# Nanobody variants against a Deinococcus 4a-hydroxytetrahydrobiopterin dehydratase

Target dehydratase: MTEAEQGTPATKADTASPSTAGAPDARAVLSAEQLRTRMPSGWQGDTAAIWREWTFDTYLDGVQFAERVAQQAESVQHHPDLLITFRRVRVTYSTHDAGGVTALDVSEAASIRELR

Starting nanobody: DVQLVESGGGLVQPGGSLRLSCAASGFTFDGLLMGWFRQAPGKEREFIGAILVEIGFTYYADSEQGRFTISRDNSKNTLYLQMNSLRPEDTAVYYCAKANRVQNSEITAESMDYWGQGTLVTVSS

The site combined a target loop, Ala21 to Arg27, with a largely helical surface that included Arg38 and the stretch from Ala103 to Ser111. Nanobody Leu52, Glu54, Ile55 and Phe57 of CDR2 initially covered the helical part, together with Val102 of CDR3. Nanobody Phe47, Tyr59, Ala61, Glu106 and Ile107 lay against the loop.

All structures and binding effects described here were computed, and none was measured. Residues are numbered sequentially along each chain. Every replacement was made in the nanobody, and each variant was compared with the template, the best design at that point.

## 1. Leu52→Lys

Leu52→Lys in CDR2 was predicted to be strongly deleterious. The leucine had rested against target Ala103, Leu104 and Ser107, whereas the lysine variant could not be placed reliably. Burying a charge on this mostly nonpolar patch was probably costly.

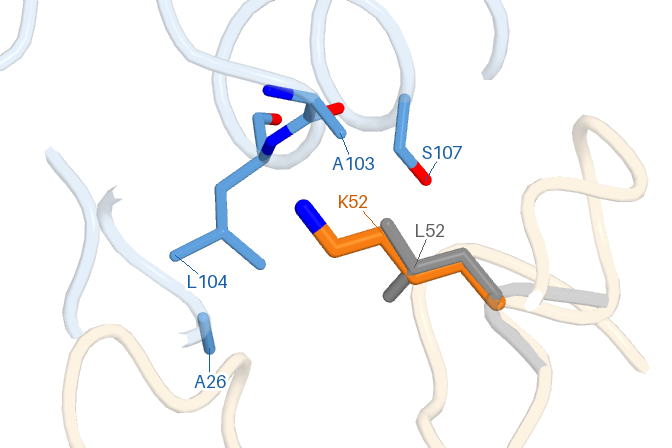
Leu52→Lys near target Ala26, Ala103, Leu104 and Ser107, with the old side chain in gray, the new one in orange and target residues in blue. Throughout, dashed lines are the polar contacts of just the one model drawn; the discussion ignores those that don't recur across predictions.

## 2. Ser105→Leu

The predicted effect of Ser105→Leu in CDR3 was strongly negative. Serine had only grazed target Pro24, Ala26 and Arg27, yet leucine left the binding mode uncertain. A bulky side chain may fit poorly so close to the loop.

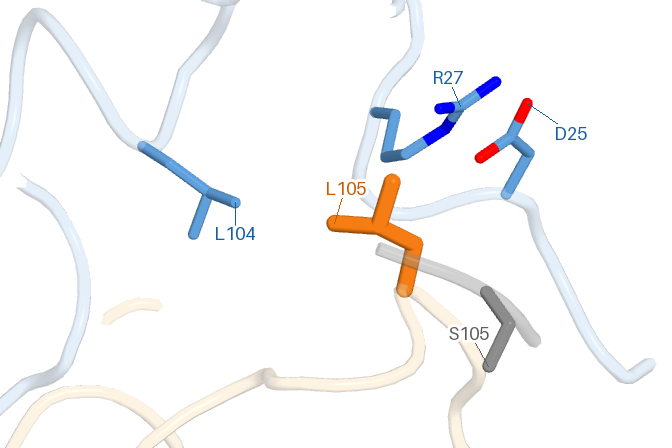
Ser105→Leu beside target Asp25, Arg27 and Leu104.

## 3. Tyr59→Trp

Tyr59→Trp in CDR2 was expected to hurt. Tyrosine had lain against target Pro24 and Ala26, and no dependable arrangement emerged with tryptophan. Aromatic character alone was apparently insufficient, perhaps because the indole is larger and lacks the hydroxyl.

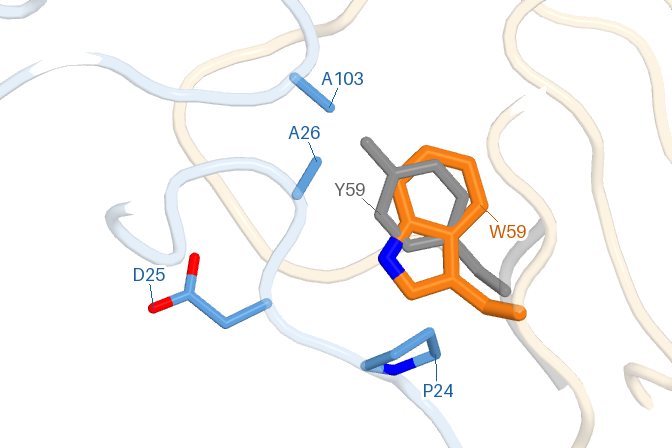
Tyr59→Trp with target Pro24, Asp25, Ala26 and Ala103.

## 4. Phe57→Asp

For Phe57→Asp in CDR2, a large negative effect was predicted. The ring had contacted target Leu30, Arg38 and Ala103, while the variant had no well-defined placement. Although aspartate can pair with arginine, losing the broad hydrophobic surface probably mattered more.

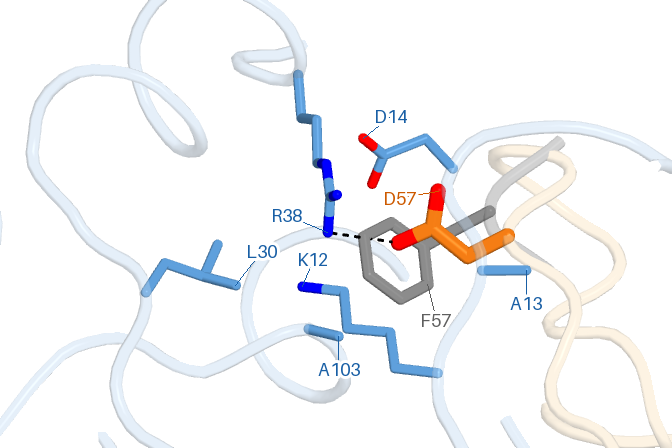
Phe57→Asp with target residues including Leu30, Arg38 and Ala103.

## 5. Asn104→Gly

Asn104→Gly in CDR3 was predicted to be beneficial and entered the template. Both residues made only marginal contact with target Arg27, so the local contacts did not explain the gain. The nanobody shifted on the target, possibly because glycine allowed a different backbone conformation.

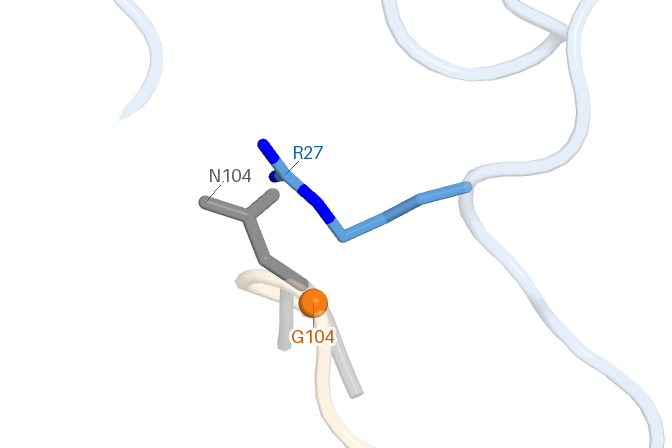
Asn104→Gly beside target Arg27.

## 6. Asp30→Asn + Gln103→Gly

Asp30→Asn + Gln103→Gly was predicted to be neutral and was not retained. In CDR1, position 30 lost faint contacts with target Ser75 and Val76. In CDR3, position 103 still brushed target Arg27 but no longer Gln77. The nanobody moved, and these peripheral contacts seemed dispensable, although opposing effects could have cancelled.

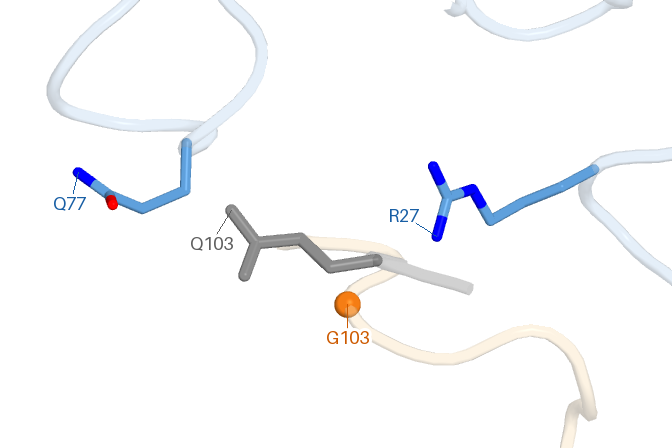
Gln103→Gly with target Arg27 and Gln77.

## 7. Ile107→Met

Ile107→Met in CDR3 was expected to hurt considerably. Isoleucine had sat against target Ala26, but the methionine variant could not be positioned with confidence. As both are hydrophobic, the compact, branched shape of isoleucine may have been important.

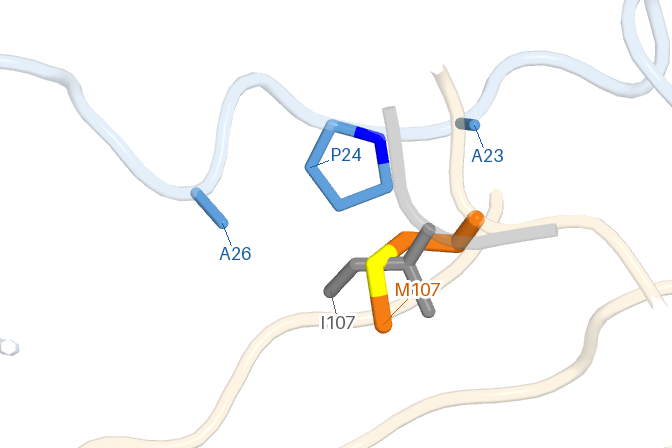
Ile107→Met near target Ala23, Pro24 and Ala26.

## 8. Glu106→Arg

The predicted effect of Glu106→Arg in CDR3 was positive, and this variant became the template. The binding position shifted, but arginine leaned on target Ala23 as glutamate had. The charge reversal might suit a loop containing target Asp25, although no salt bridge was seen.

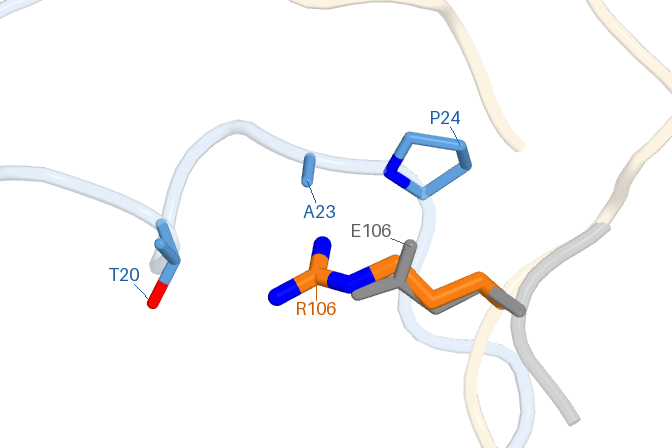
Glu106→Arg with target Thr20, Ala23 and Pro24.

## 9. Leu32→Ala

Leu32→Ala in CDR1 was predicted to be deleterious. Light contacts with target Leu104, Ser107 and Glu108 disappeared and the nanobody moved. A backbone hydrogen bond gained between nanobody Ile107 and target Pro24 did not compensate. Leucine may have filled the interface edge or supported neighboring nanobody loops.

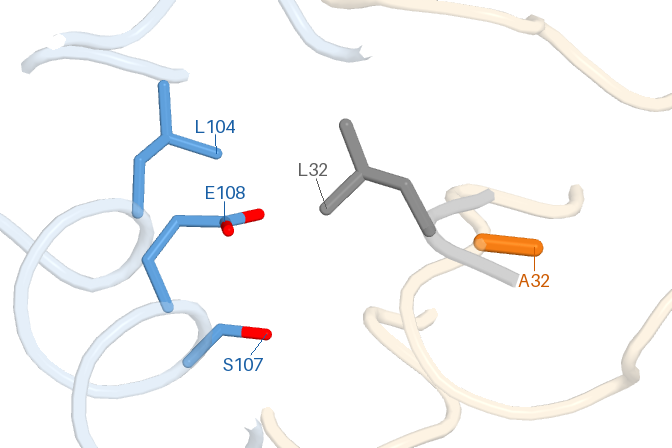
Leu32→Ala with target Leu104, Ser107 and Glu108.

## 10. Asp30→Asn + Glu110→Asp

Asp30→Asn + Glu110→Asp was expected to help, and both replacements were carried forward. Neither position 30 in CDR1 nor position 110 in CDR3 touched the target consistently before or after, although the nanobody repositioned. The contacts left the gain unexplained, and it could not be assigned to either replacement alone.

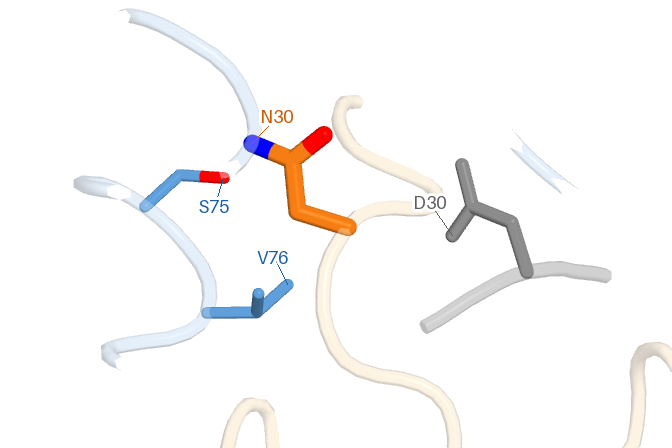
Asp30→Asn with target Ser75 and Val76.

## 11. Gly31→Thr

Gly31→Thr in CDR1 had a neutral predicted effect, leaving the template unchanged. Neither residue engaged the target steadily. A shift in placement added a backbone hydrogen bond between nanobody Val102 and target Val76, without evident net benefit.

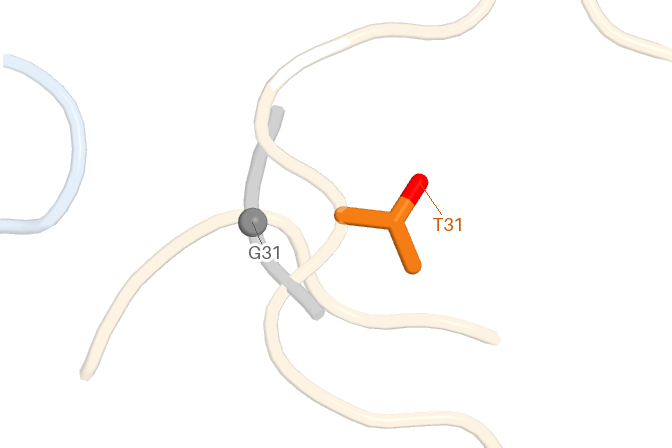
Gly31→Thr, with no target residue near enough to be drawn.

## 12. Tyr59→Val + Ile107→Tyr

Tyr59→Val + Ile107→Tyr was predicted to be highly deleterious. Nanobody Tyr59 had covered target Pro24 and Ala26 and hydrogen-bonded to the Ala26 backbone, while nanobody Ile107 met the same alanine. The variant gave no reliable complex. Valine cannot supply that side-chain bond, and tyrosine at 107 may have crowded the loop, but their effects were not separated.

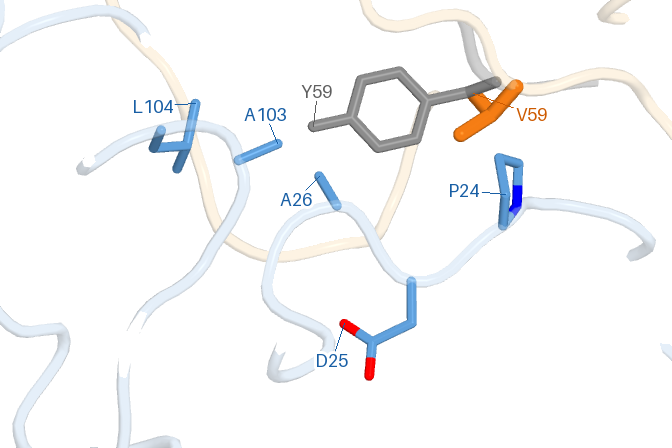
Tyr59→Val with target Pro24, Asp25, Ala26, Ala103 and Leu104.

## 13. Leu32→Tyr + Ser105→Leu

For Leu32→Tyr + Ser105→Leu, the predicted effect was strongly negative. In the shifted complex, position 32 lost its slight contact with target Glu108. Nanobody Leu105 kept the backbone hydrogen bond that serine had made with target Ala26 and added packing against target Arg27, so the contacts explained little. Ser105→Leu alone had been strongly unfavorable in variant 2, making it a plausible contributor.

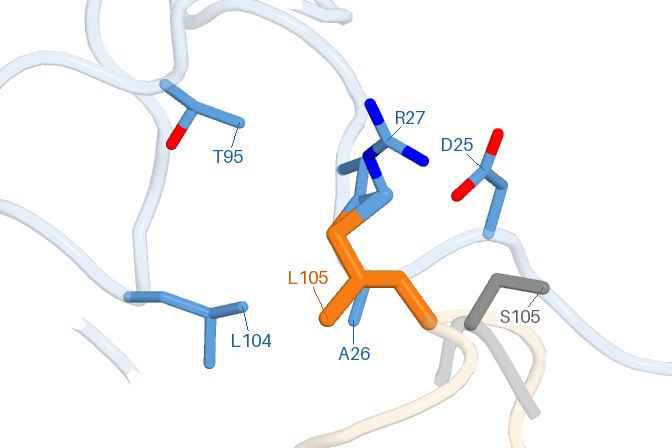
Ser105→Leu with target Asp25, Ala26, Arg27, Thr95 and Leu104.

## 14. Asn30→Ile

Asn30→Ile in CDR1 was expected to hurt. Asparagine had made no persistent contact, whereas isoleucine grazed target Gln72 and Ser111, and a shift brought nanobody Thr108 against target Thr20. These additions did not account for the loss; a polar residue may simply suit this peripheral position better.

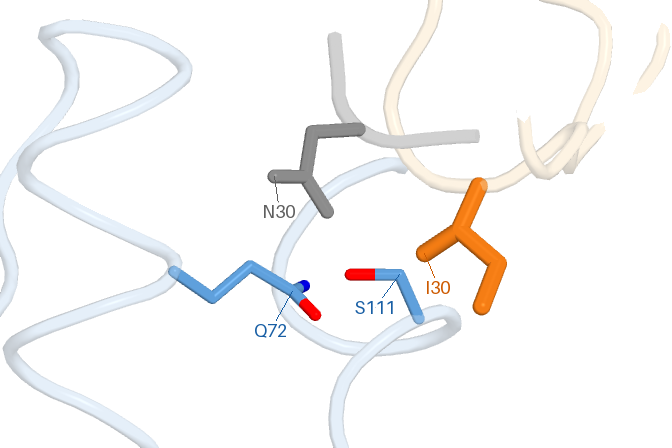
Asn30→Ile near target Gln72 and Ser111.

## 15. Gly31→Met + Gly56→Trp

Gly31→Met + Gly56→Trp was predicted to be strongly deleterious. Position 31 in CDR1 still lacked a stable contact, while position 56 in CDR2 went from brushing target Arg38 to forming a backbone hydrogen bond with it as the nanobody moved. Tryptophan may have strained a loop suited to glycine, but neither replacement was examined alone.

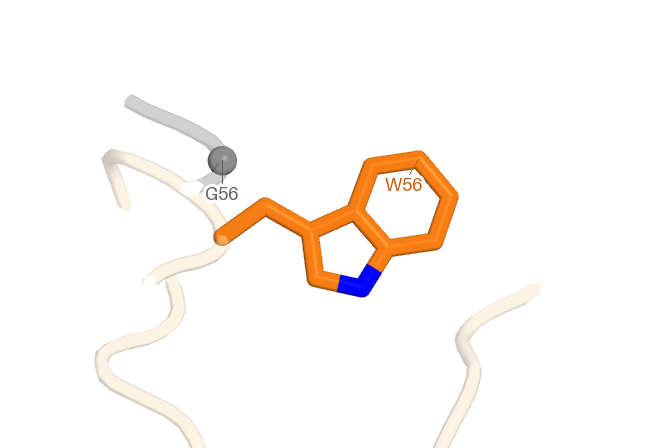
Gly56→Trp, with no target residue close enough to be drawn.

## 16. Glu54→Leu

A negative effect was predicted for Glu54→Leu in CDR2. Glutamate had contacted target Ala110 and Ser111, and leucine retained only Ser111, although nanobody Gly56 gained a backbone hydrogen bond to target Arg38. The longer, polar glutamate perhaps suited this end of the helical patch better.

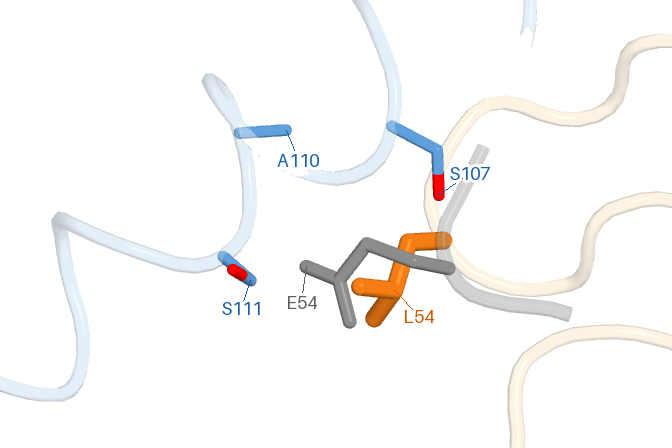
Glu54→Leu with target Ser107, Ala110 and Ser111.

## 17. Asn30→Asp + Gln103→Ala

Asn30→Asp + Gln103→Ala was expected to hurt. Position 30 had no lasting contact in either form, position 103 lost a faint one with target Gln77, and the nanobody shifted. The result was compatible with a preference for asparagine at 30 but did not isolate it.

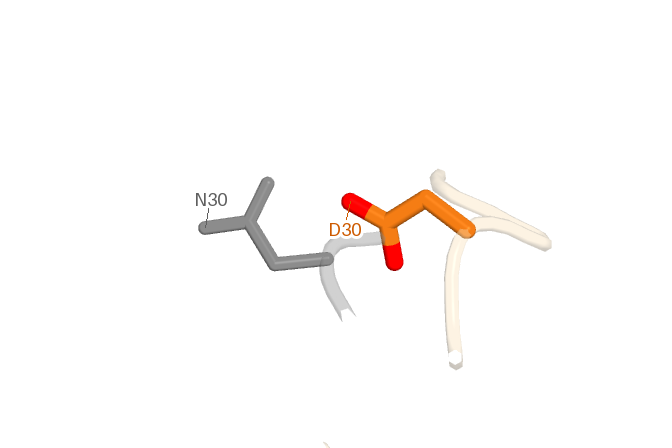
Asn30→Asp, with no target residue within drawing range.

## Final design and target preferences

The best design was variant 10, which carried Asp30→Asn + Asn104→Gly + Glu106→Arg + Glu110→Asp. It was predicted to be far better than the starting nanobody, and its interface was modelled with moderate confidence.

Final nanobody: DVQLVESGGGLVQPGGSLRLSCAASGFTFNGLLMGWFRQAPGKEREFIGAILVEIGFTYYADSEQGRFTISRDNSKNTLYLQMNSLRPEDTAVYYCAKANRVQGSRITADSMDYWGQGTLVTVSS

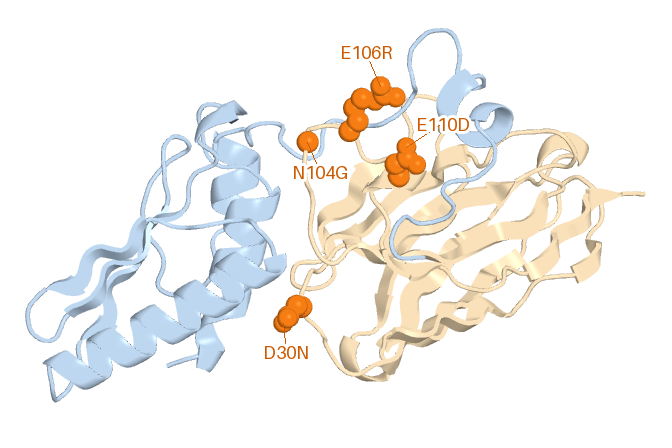
The final complex, with the target in pale blue, the nanobody in pale orange and the side chains that differ from the start as orange spheres.

On the helical surface, the predictions favored a hydrophobic CDR2 core. Nanobody Leu52 covered target Ala103 and Leu104, and nanobody Phe57 met target Leu30, Arg38 and Ala103. Glutamate was preferred to leucine at nanobody position 54. Nanobody Ile55, Arg101 and Val102 extended this side of the interface but were never varied.

Along the target loop, the predictions favored tyrosine at nanobody position 59 for packing and hydrogen bonding, a small serine at 105 and a branched isoleucine at 107, all converging on target Ala26. Nanobody framework residues Phe47 and Asp62, also unvaried, met target Pro24 and Gly22, respectively. Elsewhere in the nanobody, Gly104, Arg106 and the Asn30 and Asp110 pair were favored, possibly through loop shape or charge.

The predictions disfavored lysine or aspartate in the hydrophobic core, reshaped side chains around target Ala26, alanine at nanobody position 32, isoleucine at 30, and bulky residues at 31 and 56 together. An added contact or hydrogen bond was not in itself a sign of better predicted binding.